Minibinder mutations against a bacterial Rrf2 family transcriptional regulator

The binder covers a mostly helical surface of a bacterial Rrf2 family transcriptional regulator, where nonpolar side chains lie among charged and polar ones. All structures and outcomes here are computed predictions, untested by experiment.

Target sequence: MLKLTNKVEYGIRALLRLHLNGSLTTKELSYIELIPESFLERIMVEFKNAGIVEGKRGPKGGYYLKKKPDDIKIIEIIELLEGKFGIVKCIESDNNCSFISMCLMKGFWKKMNEQIENFLSKITLKDIIDEMRK

Starting binder, 85 residues: EEYPEFDKEELYEFLKKNPDLGPDSDETALEYVERLSEEDRAEFERIFKEYYNRNARLYPNADPEHIFRTAYIEARVYMRNREEQ

The predicted pose of the binder on its target:
Amino acid sequence: MLKLTNKVEYGIRALLRLHLNGSLTTKELSYIELIPESFLERIMVEFKNAGIVEGKRGPKGGYYLKKKPDDIKIIEIIELLEGKFGIVKCIESDNNCSFISMCLMKGFWKKMNEQIENFLSKITLKDIIDEMRK
Amino acid sequence: EEYPEFDKEELYEFLKKNPDLGPDSDETALEYVERLSEEDRAEFERIFKEYYNRNARLYPNADPEHIFRTAYIEARVYMRNREEQ
């Protein structure tokens, strides 16, 4: 089945919450979103290293969005947290399938993956926020 | 406005049962509210009610304790942001 990983889902939920409530600690995010604090810490480090969030100095620490929601593409979040987007393993990497040279379906999977990837490349965090307001 | 299940007694009982929701390891959820000035406590209670009512409308099937928890944290963050202005 096609579905996002827990890591990607939790990451998107964390970013949405930071937009809605401003700066939050991982403990506060954990209590609100019911995501393990240690998991959030790892996700926030990846977001910080990518310039999506920033850590707030001082004893009241926490994280806040560094980029505007319209500048945060969903495909970028997926690829940051899970690597190259692929609907099947052979699209993620040629190394994932020993049958790749004889696979009749490879061309179709590649084309389908490109369409999905292109669609996701047009979706931003702002689009999700706007959908929540409907 | 007329969400009938919000009650100050329920808020304070919730805070007593959930001390770990405090702002840090040295201050419980209830202690945070008790140390506020009269004016700040009134503002906290006002914004808590607003967040609580909003969350209850948006998530009618959610666990009531989760709605309380979320509204408490949102209200505390609101107060923190107000101080930074």

The binder's helix 4 lies across target L24, Y31, I32 and L34, with salt bridges to target R17, E28 and K56. Residues belong to the binder unless marked as the target's. Each trial starts from the best design so far, called the working design, and is compared with it.

Trial 1 is T70A, at a helix 4 threonine resting on target I32. Per the model, it probably boosts affinity. Alanine only grazes that isoleucine, but E74 now packs against it, N55 and Y59 hydrogen bond to target R17 and E33 respectively, and D20 loses its backbone bond to target K27. A smaller side chain may let the helix settle better. T70A is kept.

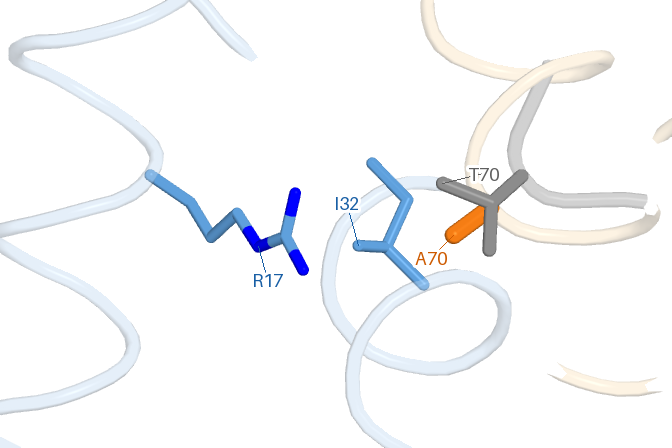
T70A beside target R17 and I32, with the old side chain gray, the new one orange and target residues blue. These views use one predicted model apiece and draw its polar contacts as dashes; the text follows the consensus of the predictions, so the two can differ.

Trial 2 is R69K/R80S/E84R, all in helix 4. R69 lies against target Y31, R80 pairs with target E28, and E84 brushes target K56. The predicted effect on binding is strongly unfavorable. No reliable pose emerges. Losing the R80 salt bridge is a plausible cause, though no mutation is isolated. All three are dropped.

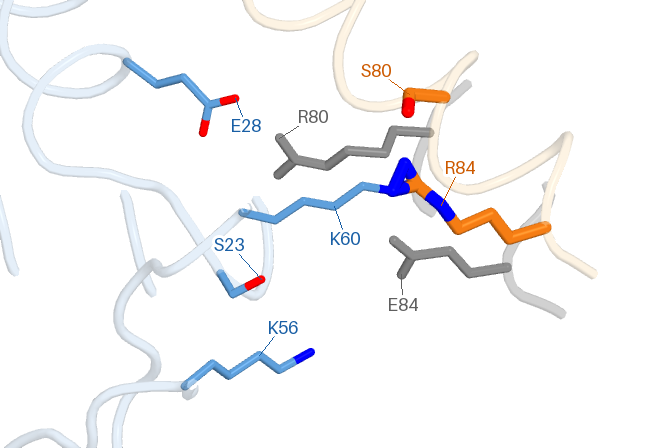
R80S and E84R with target S23, E28, K56 and K60.

Trial 3 is R54L/E84L. R54, in helix 3, hydrogen bonds to target N21, while E84 lightly touches target K56. Should the binder carry both, its affinity is expected to hold about steady. Neither leucine makes a lasting contact, and H66 gains packing against target I32. The old contacts seem dispensable at this stage. The working design stays.

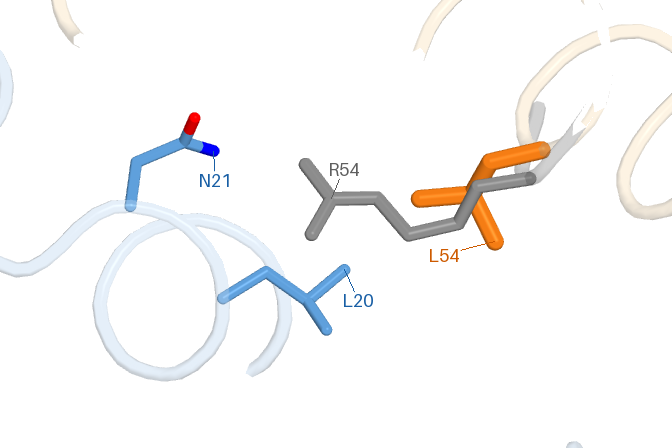
R54L with target L20 and N21.

Trial 4 is Y59P/N81Q. Loop residue Y59 hydrogen bonds to target E33, and N81 in helix 4 just reaches target N21. The computed effect on binding is favorable. P59 packs against target M132, and Q81 hydrogen bonds to the backbone of target N21 and S23 and to that serine's side chain. R54 gains a bond to the backbone of target L20, and R69 replaces H66 against target L34. Glutamine's extra reach and proline's nonpolar ring may both help. Both are kept.

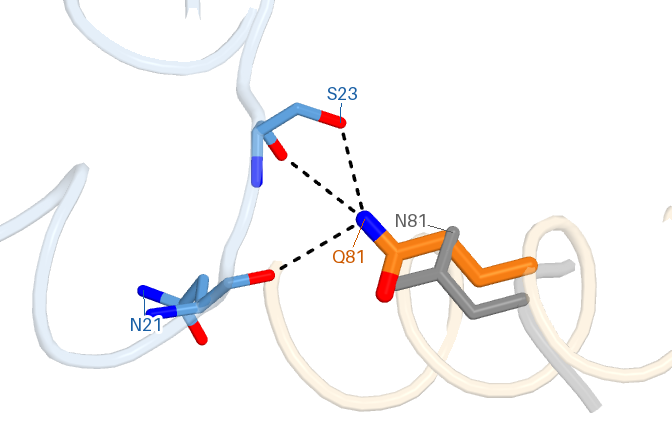
N81Q with target N21 and S23.

Trial 5 is R69K/A70L/Q81E. R69 rests on target Y31 and L34, A70 skims target R17 and I32, and Q81 bonds to target N21 and S23. Predicted verdict: a large loss. The binder's placement becomes uncertain. Leucine may crowd a spot where shrinking helped, and glutamate cannot donate hydrogen bonds as glutamine does. The set is discarded.

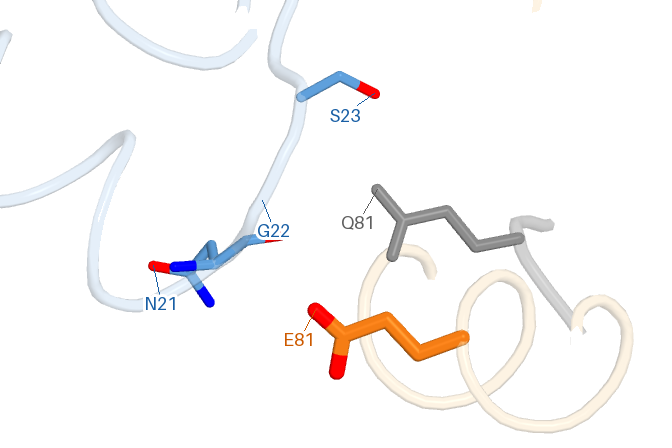
Q81E with target N21, G22 and S23.

Trial 6 is H66V/I73F/V77K, along helix 4. H66 grazes target I32, I73 sits on target E28, Y31 and I32, and V77 meets target L24 and E28. Per the model, the set probably lowers affinity sharply. There is no dependable pose to inspect, but a bulky ring and a new charge may fit this packed face poorly. None is kept.

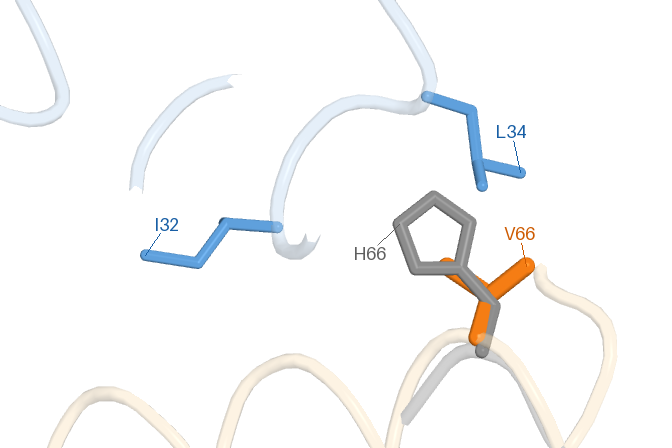
H66V laid onto the earlier design's pose, with target I32 and L34.

Trial 7 is L21Y/I73E. Loop residue L21 leans on target Y31, which I73 also touches along with target E28 and I32. The modelled effect is very unfavorable for binding. The complex is not confidently placed. Glutamate would put a negative charge against nonpolar surface and beside target E28, a likely cost, though the tyrosine may contribute. Both are dropped.

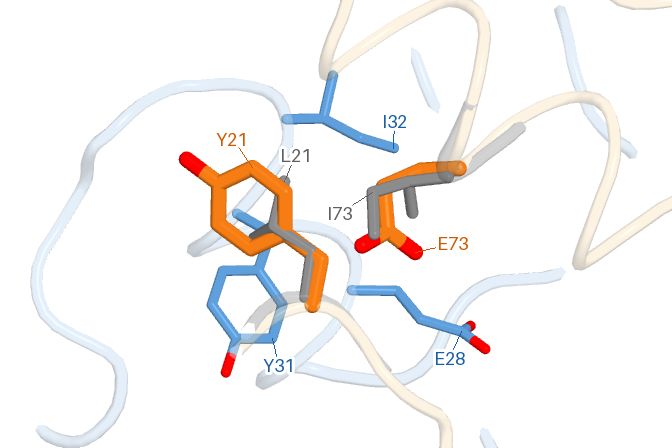
I73E and L21Y laid onto the earlier design's pose, with target E28, Y31 and I32.

Trial 8 is L58A/I73K. Loop residue L58 contacts target M132, and I73 covers target E28, Y31 and I32. Should the binder carry the pair, its predicted affinity falls steeply. No trustworthy pose results. Even a charge complementary to target E28 may not replace isoleucine's packing, although trimming L58 could also matter. The working design stands.

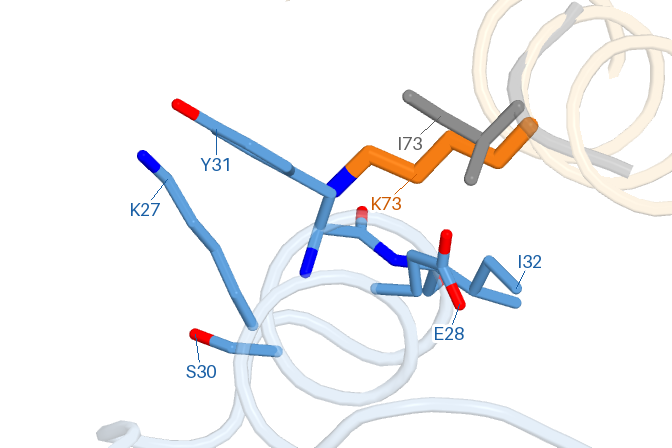
I73K laid onto the earlier design's pose, with target K27, E28, S30, Y31 and I32.

Trial 9 is R54Y/H66I/I73L. R54 hydrogen bonds to target N21 and the backbone of target L20, H66 brushes target I32, and I73 packs against target E28, Y31 and I32. The computed effect on binding is strongly unfavorable. The new contacts cannot be read reliably. Leucine is also nonpolar, so shape may matter at 73, but the other mutations confound that reading. None is kept.

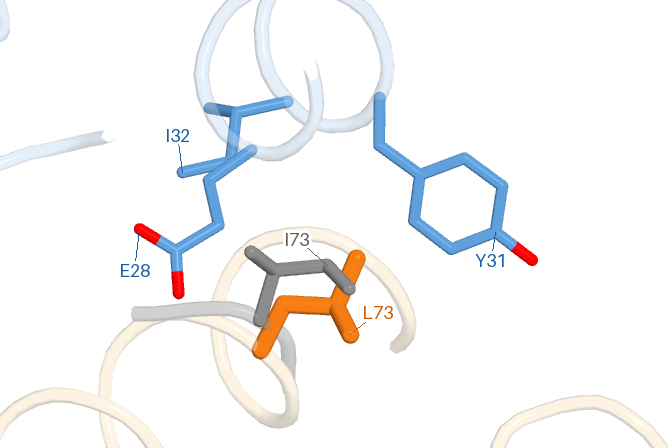
I73L with target E28, Y31 and I32.

Trial 10 is Q81D/E84V. Q81 bonds to target N21 and S23, and E84 now forms a salt bridge with target K56. Predicted verdict: a loss. Neither replacement holds a contact, and L21 leaves target Y31 as the binder's G22 backbone bonds to it. Since losing E84 is tolerated in trial 3, the short aspartate is the likelier cause, though E84 has no salt bridge to lose in that trial. Both are dropped.

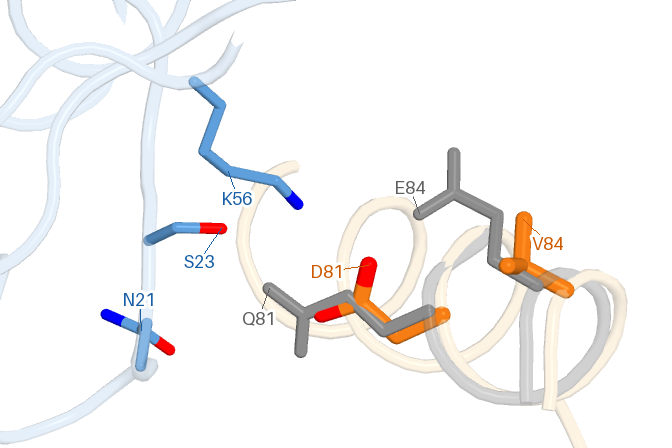
Q81D and E84V with target N21, S23 and K56.

Trial 11 is L58F/V77E/R80Y. L58 touches target M132, V77 lies on target L24 and E28, and R80 pairs with that glutamate. Per the model, affinity probably drops a long way. No pose is convincing. Adding an acid near target E28 while removing its positive partner may turn attraction into repulsion. The set is discarded.

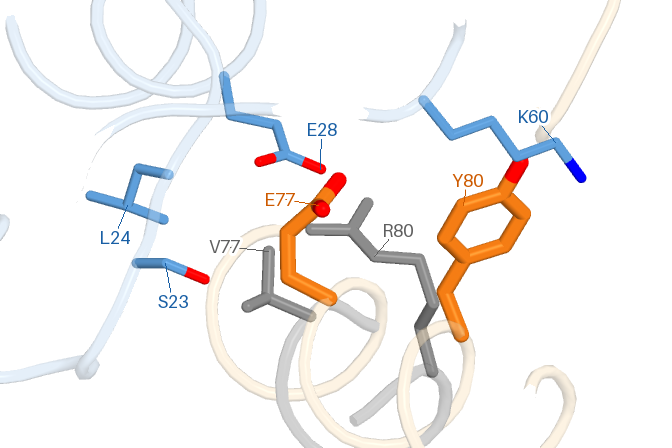
V77E and R80Y laid onto the earlier design's pose, with target S23, L24, E28 and K60.

Trial 12 is R54K/E74D. R54 engages target L20 and N21. E74, in helix 4, forms a salt bridge with target R17, hydrogen bonds to target N21 and packs against target N21 and I32. The predicted effect is highly unfavorable for binding. The pose becomes unreliable although both charges are preserved. Given that R54 is replaceable in trial 3, aspartate's shorter reach is the main suspect. Neither is kept.

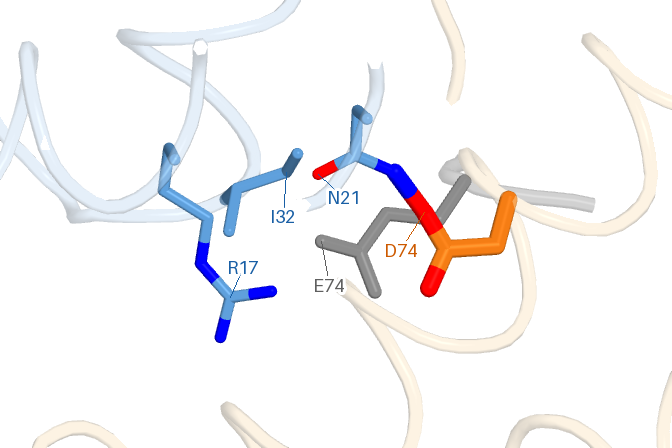
E74D with target R17, N21 and I32.

Trial 13 is E2K/K16R, in a loop and helix 1, where neither residue steadily touches the target. Should the binder carry them, its affinity is predicted to rise. The new residues also stay off the interface, while the D20 backbone gains a hydrogen bond to target Y31. The contacts do not clearly explain the gain. Both join the working design.

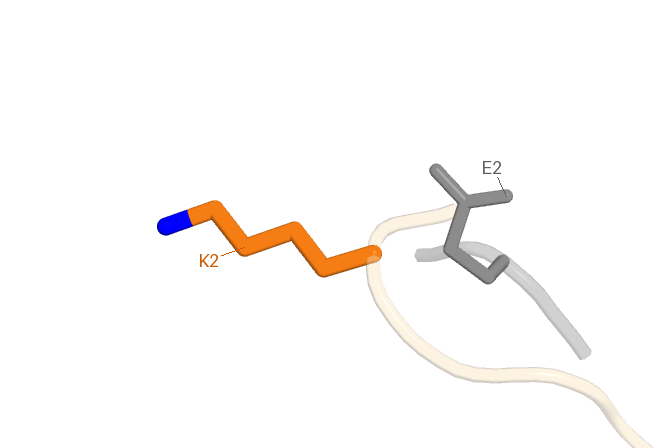
E2K, with the old binder laid onto the new pose and no target residue near enough to draw.

Trial 14 is D20N/L21A/I47K. The D20 backbone and L21 side chain both engage target Y31, while I47 in helix 3 has no lasting target contact. The modelled effect on binding is unfavorable. N20 and A21 only graze the tyrosine, and R69 leaves target L34. P23 gains packing against target K27, and Q81 a bond to the backbone of target S23. A looser hold on the tyrosine may be the cost, or K47 may disturb the binder's fold. The set is dropped.

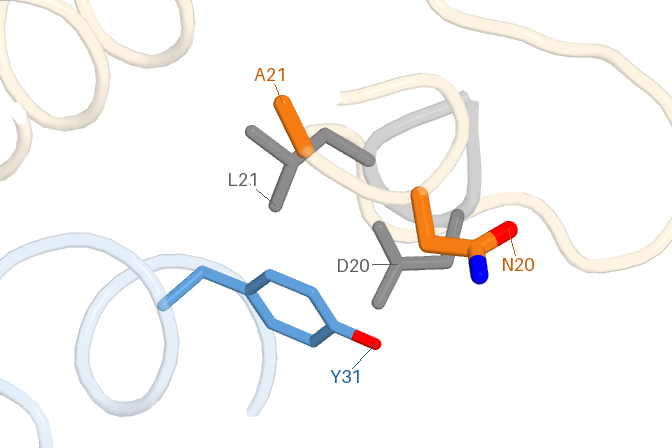
D20N and L21A with target Y31.

Trial 15 is L21A/R76K/R82K. L21 rests on target Y31, and neither helix 4 arginine currently holds a target contact. Predicted verdict: a gain. A21 scarcely reaches the tyrosine, but P23 now packs against target K27, E28 and Y31. D20 loses its backbone bond, and R69 leaves target L34. The proline's broader contact may compensate. As L21A also appears in trial 14, its value seems to depend on the accompanying mutations. All three are kept.

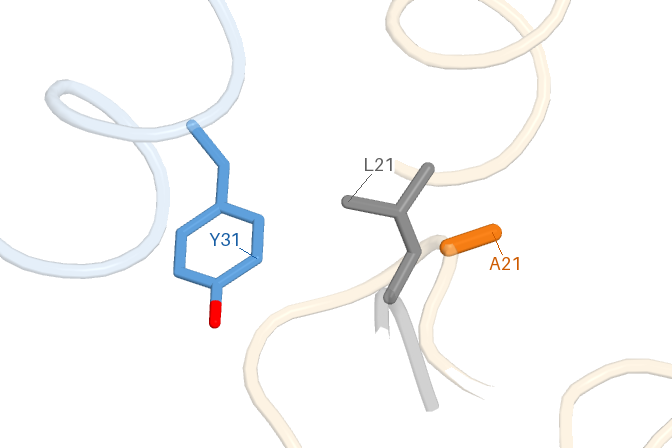
L21A with target Y31.

Trial 16 is G22K/R57Q/V77I. The binder's loop residue G22 brushes target Y31, R57 in helix 3 skims target R133, and V77 sits on target L24. Per the model, the set probably lowers affinity greatly. No firm pose remains. Isoleucine may overfill position 77, or losing glycine may distort the loop carrying P23. None is kept.

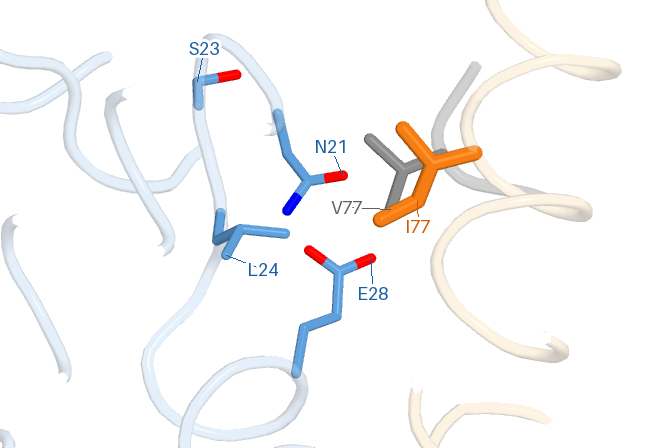
V77I with target N21, S23, L24 and E28.

The best design comes from trial 15, carries E2K/K16R/L21A/Y59P/T70A/R76K/N81Q/R82K, and is predicted to bind far better than the start, with a confidently modelled interface.

Final sequence: EKYPEFDKEELYEFLRKNPDAGPDSDETALEYVERLSEEDRAEFERIFKEYYNRNARLPPNADPEHIFRAAYIEAKVYMRQKEEQ

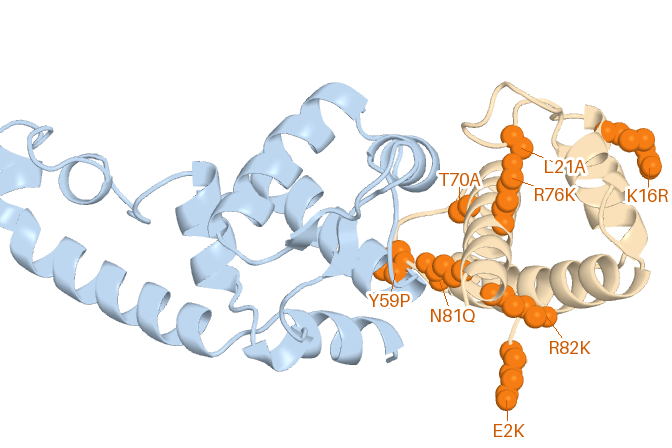
The whole final complex, target pale blue and binder pale orange, with side chains that differ from the start as orange spheres.

The predictions favor a helix with a closely fitted nonpolar center: isoleucine at 73 on target Y31 and I32, valine at 77 on target L24, and a small residue at 70, the only preference tested alone. Around it they favor long polar side chains, with E74 reaching target R17 and N21, R80 pairing with target E28, and Q81 bonding to target N21 and S23.

At the edges, H66 covers target I32 and L34, L58 meets target M132, P23 lies on target Y31, and N55 bonds to target R17. R54 and E84 appear more negotiable. Although drawn from combined mutations, the predictions argue against charge or altered shape at 73 and 77, bulk at 70, shortening at 74, losing arginine at 80, and an acid at 81.